# Side-chain preferences of a minibinder against a YbaK domain protein

A leucine on a surface loop sat at the middle of this site, with side chains from two of the binder's helices gathered around it. It belonged to the target, a YbaK/aminoacyl-tRNA synthetase-associated domain-containing protein from Actinomycetes, and the binder was a helical minibinder of 66 residues.

Target sequence, possibly one domain of the protein: MSGPTPAQILEAAGVPFSSFPHAPIRTYEDIERELALPAERLLKTLAFRAEDRFVLVSMPMLLPAGYGKIAKAAGVSRSKLRRAGEDDLAVLGMAPGGISPLTEVADRTVVFHPSVPEMGKVYCGSGRDDVTIEVDAAALVELVKPVITDVAN

Starting binder: MEKIKKLLAAAKAGLDPLTAAFQLVAIMEEQPDLQDTKEFKELQDYIMKKAVKKYPQYKKFFKKKQ

Modelled complex:
């Protein structure tokens, strides 16, 4: 039995949110088309493995991720950091286009870029590639309690 | 490297800098080792400067510190 979905985590914590259904997202072009929303409110989450641990990195959509900075934040060498594959995402209960910082998987490090707390209402992953969650970024920070450090390239 | 050159040409030819920023991120995430190349860093700087100039609200997201 997989753990709770991102929506279930928000519900259990009493954090207000909305769900936005759309066509499945697979590419950045799909994001522009399906989420025709202000880019400054789009929060992306990247999932990695660092040895046996998950590393989840959330940041504004338009910032390229700095893999060396992510490895440093996770306390591993860059050679130990790899992008999560489909088998890894299945452990998280997430589709590739729906990766979320909202998970209860025990062996995880969650990192947010320092700009995230100031983004206001953001659109983030729901675990599904066809639903996006709208939620207050400051509430996400309080709930997730991430490491906050510059991981942008 | 071909995608970097094509995107630079499109950005110089008037592609909207926000659209160019989406494409830049997509290239990096497809081929993350490119982030260490001089060509990618120069393209990133070019696009981000244009994006901030046209869309000042993004200034807080695009830091280029040494």
């Amino acid at each position: 039995m997989s753990g709770p979905t991102p929506a279930q985590i928000l519900e259990a914590a009493g954090v207000p949110f909305s769900s936005f259904p759309h066509a499945p997202i697979r590419t950045y072009e799909d994001i522009e088309r399906e989420l025709a929303l202000p880019a400054e409110r789009l929060l992306k989450t990247l999932a990695f493995r660092a040895e046996d641990r998950f590393v989840l990195v959330s940041m504004p959509m338009l910032l390229p991720a700095g893999y060396g900075k992510i490895a440093k934040a996770a306390g591993v060498s860059r050679s130990k950091l790899r992008r999560a594959g489909e088998d890894d995402l299945a452990v998280l209960g997430m589709a590739p286009g729906g990766i979320s910082p909202l998970t209860e998987v025990a062996d995880r490090t969650v990192v947010f870029h320092p700009s995230v707390p100031e983004m206001g209402k953001v659109y983030c992953g729901s675990g599904r590639d066809d639903v996006t969650i709208e939620v207050d970024a400051a509430a996400l920070v309080e709930l997730v309690k991430p490491v906050i450090t510059d991981v942008a390239n | 490297m071909e995608k970097i050159k094509k995107l630079l040409a499109a950005a110089k030819a008037g592609l909207d800098p926000l659209t160019a920023a989406f494409q830049l991120v997509a290239i990096m995430e497809e081929q993350p080792d490119l982030q260490d190349t001089k060509e990618f860093k120069e393209l990133q700087d070019y696009i981000m400067k244009k994006a901030v100039k046209k869309y000042p609200q993004y200034k807080k997201f695009f830091k280029k510190k040494q």

Nothing was assayed, and all structures and effects on binding were a model's predictions.

That leucine, target L62, formed a largely nonpolar surface with its loop neighbours and the nearby Y28, A39 and L42. Binder helix 2 lay across this surface, helix 5 met it beside target E40, and helices 3 and 4 reached a more polar rim around target Y67, R78 and N153. Each mutant was made from the best design so far and compared with it.

## The polar rim and the central patch

P32S, in binder helix 3, was predicted to be neutral. Serine rested against target Y67 as proline had, so that contact did not seem to need the ring. Binder D33 lost its salt bridge to target R78 and binder Q35 its hydrogen bond to the Y67 backbone, at no evident net cost. Proline stayed.

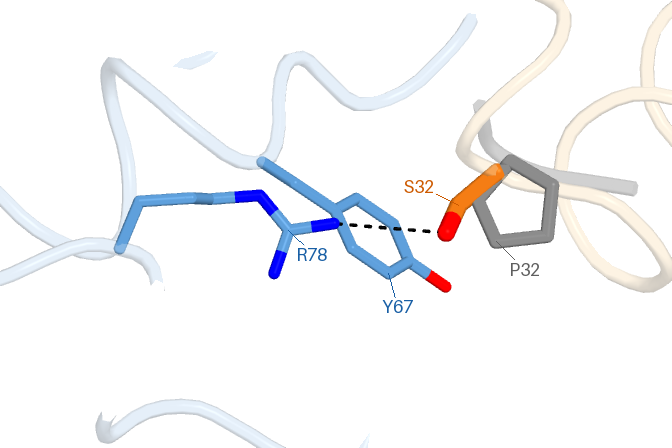
Binder P32S beside target Y67 and R78, with the old side chain in gray, the new one in orange and target residues in blue. Here and below, any dashes link polar atoms that lie close in one sampled model; the text goes by what most predictions agree on, which may be fewer bonds.

F22K, in helix 2, also left predicted binding about the same and was not kept. Phenylalanine had covered target Y28, E32, A39, L42, M61 and L62. Lysine held on to Y28 and L62, presumably through its methylene chain, and formed a salt bridge with E32. The new charge pair may have offset the lost packing.

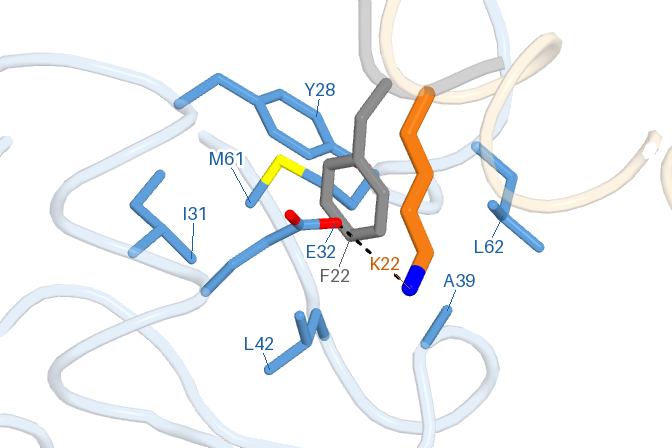
Binder F22K among target Y28, E32, A39, L42, M61 and L62.

Back in helix 3, Q35F was expected to give neither a stronger nor a weaker binder. Glutamine had hydrogen-bonded to the backbone of target A65 and Y67, which a phenyl ring cannot do, and only the packing against target N153 survived. The backbone of binder E29 picked up a hydrogen bond to Y67, possibly in compensation. Glutamine was retained.

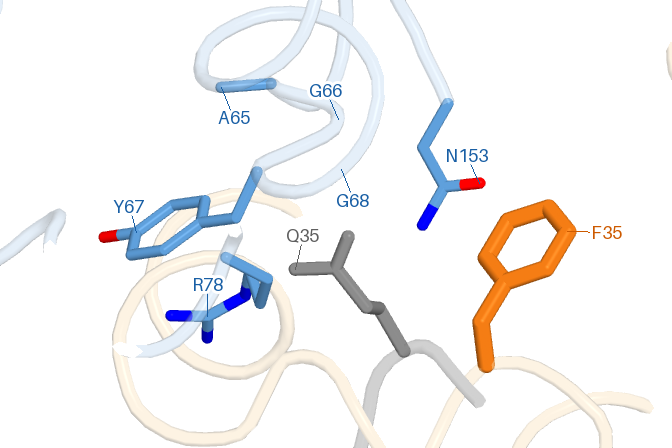
Binder Q35F near target A65, G66, Y67 and N153.

In helix 5, F61H was predicted to be neutral, so the starting design stood. Phenylalanine had touched target E40, P60, L63, S115 and M119, whereas the smaller, more polar histidine reached only E40 and P60. This suggested that the wider reach of the phenyl ring brought little net benefit.

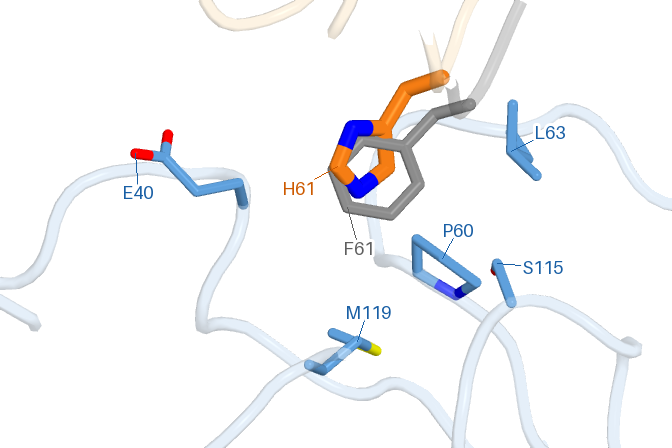
Binder F61H with target E40, P60, L63, S115 and M119.

D36E lengthened an acidic side chain in helix 3 and made no appreciable difference to the predicted stability of the complex. Aspartate had formed a salt bridge with target R78. The glutamate could not be placed reliably, so whether that pairing survived was unclear. The mutation was set aside.

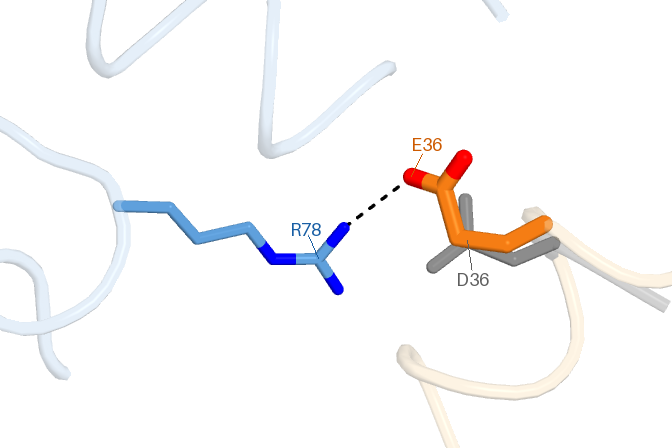
Binder D36E and target R78.

The prediction for K60R, in helix 5, was neutral too. Lysine had only grazed target E118, and arginine merely brushed E40, E118 and M119. Despite the acids nearby, neither formed a salt bridge, which fitted a position too peripheral to matter much. Lysine remained.

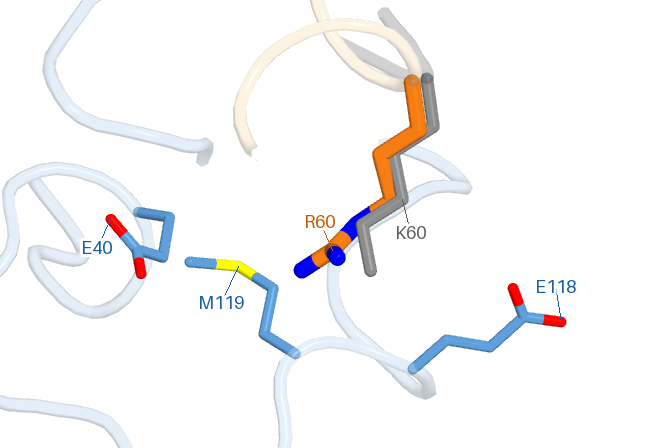
Binder K60R near target E40, E118 and M119.

A26M, in helix 2, was predicted neither to stabilize nor to destabilize the complex, and it was not carried forward. Methionine leaned on target Y28 just as alanine had. Neighbouring binder V25 lost contact with target Y28 and L62 while new hydrogen bonds appeared at the rim, so the extra bulk seemed only to redistribute contacts.

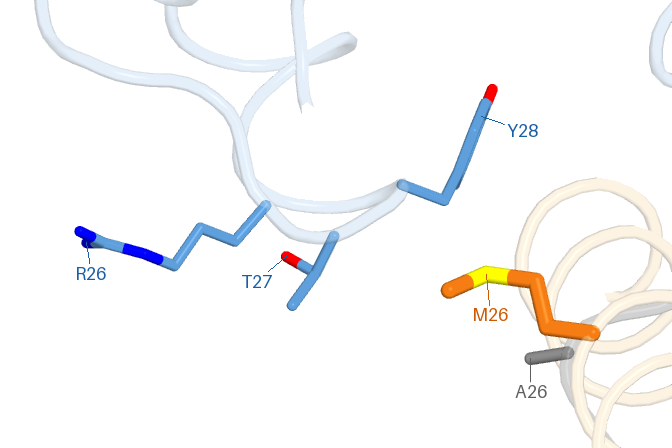
Binder A26M beside target R26, T27 and Y28.

## Helix 5 against target A39, E40 and P60

Y58F was predicted to stabilize the complex, and this mutant became the best design so far. Tyrosine had lain against target A39 and E40 and hydrogen-bonded to the A39 backbone. Phenylalanine gave up that bond, kept the packing and also reached target L62. Elsewhere, binder F22 traded target M61 for I31, and binder F62 slipped off L62.

A hydroxyl at an interface has to repay the cost of leaving water, and its hydrogen bond can restrict how the ring sits. Removing it plausibly let the ring settle onto the nonpolar surface.

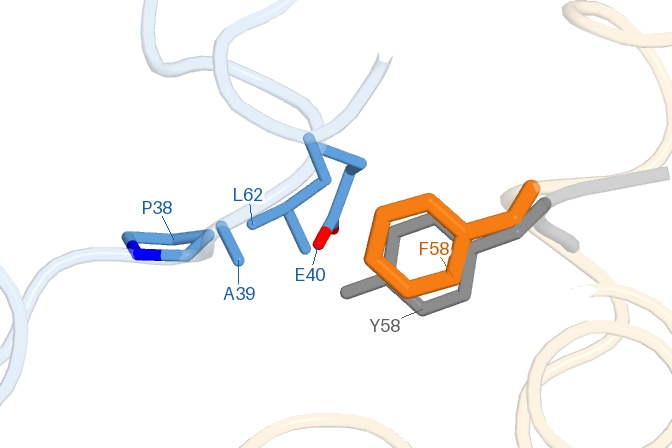
Binder Y58F with target P38, A39, E40 and L62.

One helical turn along, F61I was predicted to be beneficial and was carried forward. Isoleucine touched target E40 and P60, dropping the ring's contacts with L63, S115 and M119. Meanwhile binder M48 gained target L63 and binder F62 regained L62, although binder F22 lost L42.

Histidine had kept the same partners as isoleucine without any benefit, albeit before Y58F, so shrinking the side chain was probably not the whole explanation. A compact, nonpolar residue may have suited the target's proline ring while leaving its own neighbours room to pack.

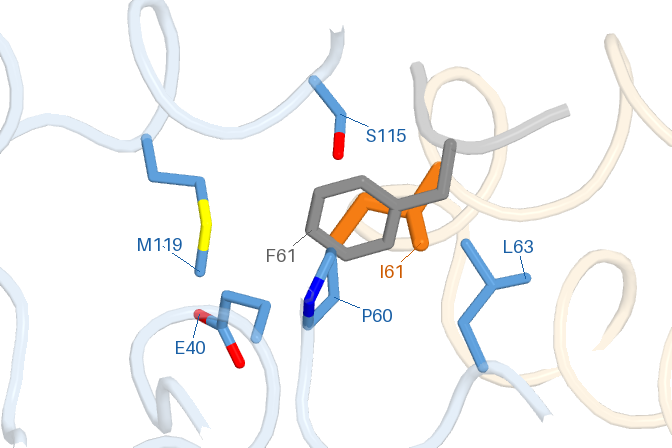
Binder F61I facing target E40, P60, L63, S115 and M119.

The I61Y mutant was expected to be a weaker binder. Tyrosine hydrogen-bonded to the backbone of target E40 and touched P60 and S115, but binder M48 lost its contact with target L63. That matched the idea that a large ring here interfered with neighbouring packing, and added hydrogen bonding apparently did not make up for it. Isoleucine stayed.

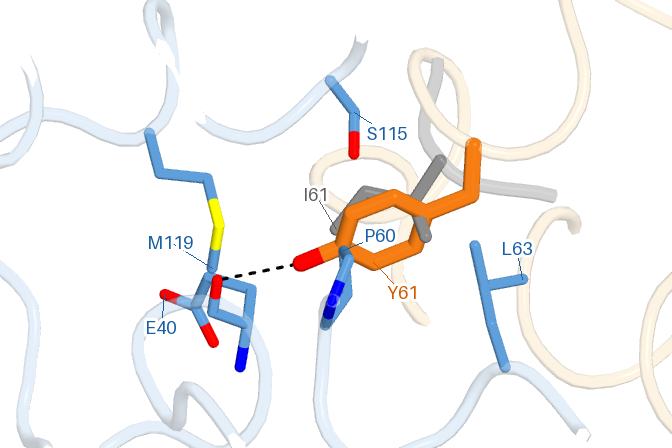
Binder I61Y among target E40, P60, L63, S115 and M119.

## The side chains around target L62

In helix 2, F22W was predicted to stabilize the complex and joined Y58F and F61I in the best design so far. Phenylalanine had by then been contacting target Y28, I31, E32, A39 and L62. Tryptophan let go of A39, kept the others and extended to L42 and M61.

The larger indole probably filled the space between the target's helix and loop more completely. The predicted gain came even though binder T19 lost its hydrogen bond to target E32 and binder M28 moved off target P64.

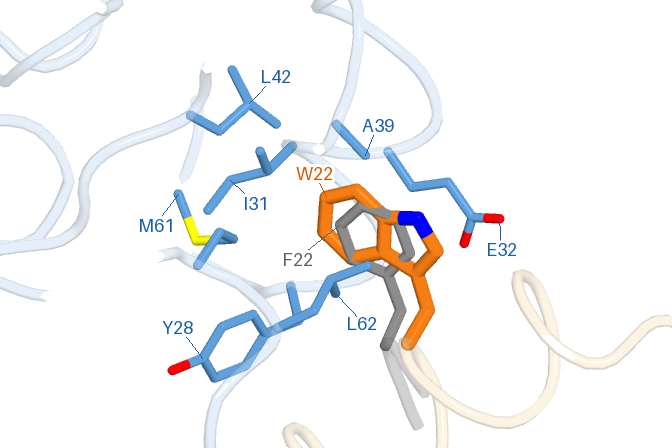
Binder F22W surrounded by target Y28, I31, E32, L42, M61 and L62.

The same substitution in helix 5, F58W, was predicted to be deleterious and was dropped. Tryptophan met target A39, E40 and L62, as phenylalanine had, so its size brought no new partner. Binder L18 lost contact with L62, while binder M28 regained target P64. Crowding around L62 was a possible cause, consistent with phenylalanine outranking both larger aromatics at this position.

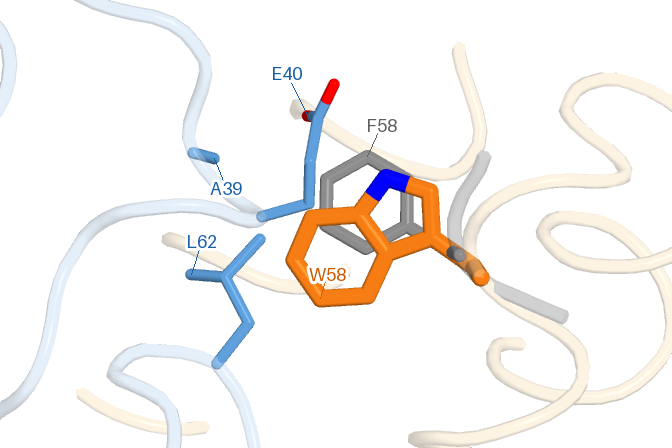
Binder F58W next to target A39, E40 and L62.

W22R was predicted to destabilize the complex severely, and tryptophan was retained. Arginine formed a salt bridge with target E32 and still touched Y28 and L62, but it abandoned I31, L42 and M61. Binder L18 and M48 also lost their contacts with target L62 and L63, respectively.

The earlier lysine had made the same charge pair with a neutral result, but it had replaced phenylalanine in the starting design. Arginine was up against tryptophan in an improved interface. A salt bridge could apparently stand in for the smaller ring's packing, yet fell far short of the indole's.

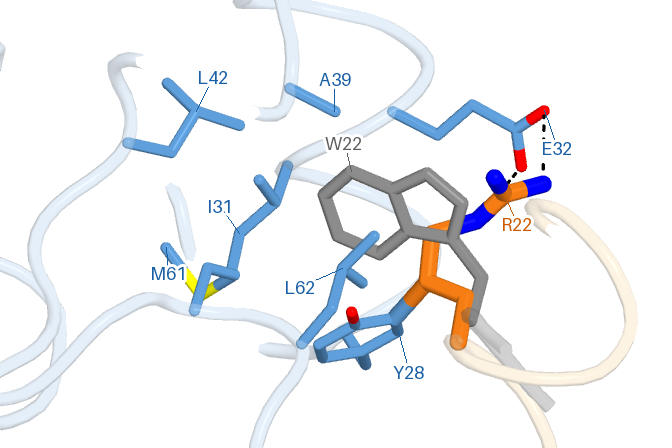
Binder W22R with target Y28, I31, E32, L42, M61 and L62.

## Helices 2 and 3 along the polar rim

E29S, toward the end of binder helix 2, was predicted to be neutral. Serine kept the contact with target Y28 but lost glutamate's salt bridge to target R83. Water competes well for charged groups at a protein surface, which may be why the pair seemed dispensable. The design kept glutamate.

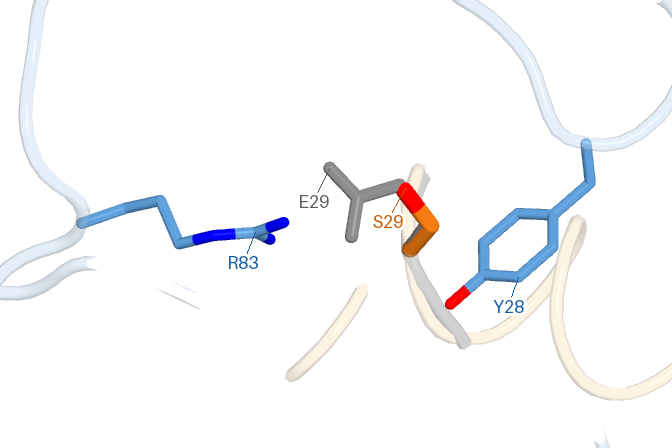
Binder E29S beside target Y28 and R83.

At the adjacent binder position, M28N was expected to give a stronger binder, and it was adopted. Methionine had rested on target A65 and Y67. The shorter asparagine sat against target P64 and hydrogen-bonded to the A65 backbone, while binder E29 gained packing with target L46 and Y67 and a hydrogen bond to Y67.

Loops often expose backbone groups that an amide can pair with. That pairing, the room left for E29, or both could have accounted for the gain.

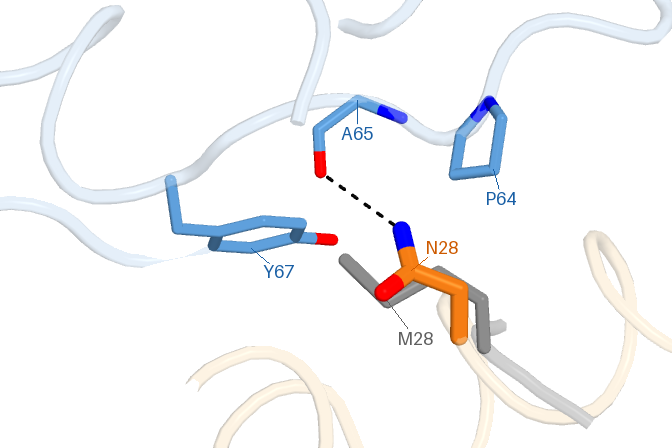
Binder M28N alongside target P64, A65 and Y67.

With D36S in helix 3, the predicted stability of the complex was essentially unchanged. The salt bridge to target R78 disappeared, and serine found no lasting partner on the target. Binder D33 also paired with R78, which perhaps made the aspartate at 36 redundant. The mutation was not kept.

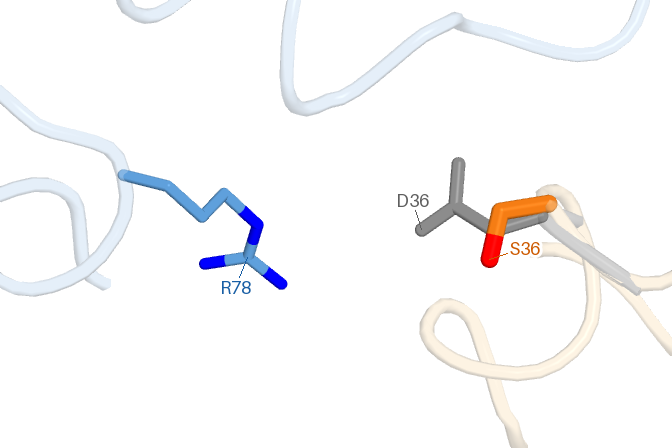
Binder D36S and target R78.

## The interface as a whole

The best design of the series combined F22W, M28N, Y58F and F61I. It was expected to be a far stronger binder than the starting design, and its interface was modelled with confidence.

Its sequence: MEKIKKLLAAAKAGLDPLTAAWQLVAINEEQPDLQDTKEFKELQDYIMKKAVKKYPQFKKIFKKKQ

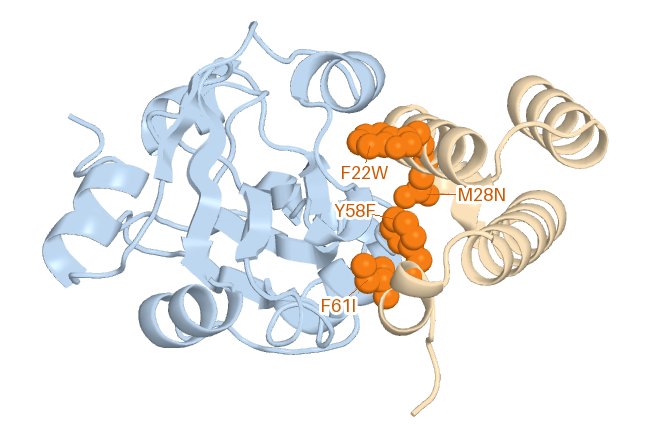
The whole complex, with the target in pale blue, the binder in pale orange and the side chains changed by F22W, M28N, Y58F and F61I as orange spheres.

The predictions favored well-fitted nonpolar packing around target L62, with side-chain size matched to each position. Binder position 22 did best with tryptophan, spanning from target Y28 and I31 to L42 and M61. Position 58 did best with a plain phenyl ring, and position 61 with a compact isoleucine against target P60. Binder A21, V25, M48 and F62 completed the packing along target L62 to P64, though they were never varied.

Beside that surface, the predictions favored a short amide at binder position 28, bonded to the target's A65 backbone. They tolerated the single mutations tried at binder positions 26, 29, 32, 35, 36 and 60, including those that removed a salt bridge. They argued against tyrosine or tryptophan at 58, against a large ring at 61 and, most strongly, against trading the tryptophan at 22 for arginine.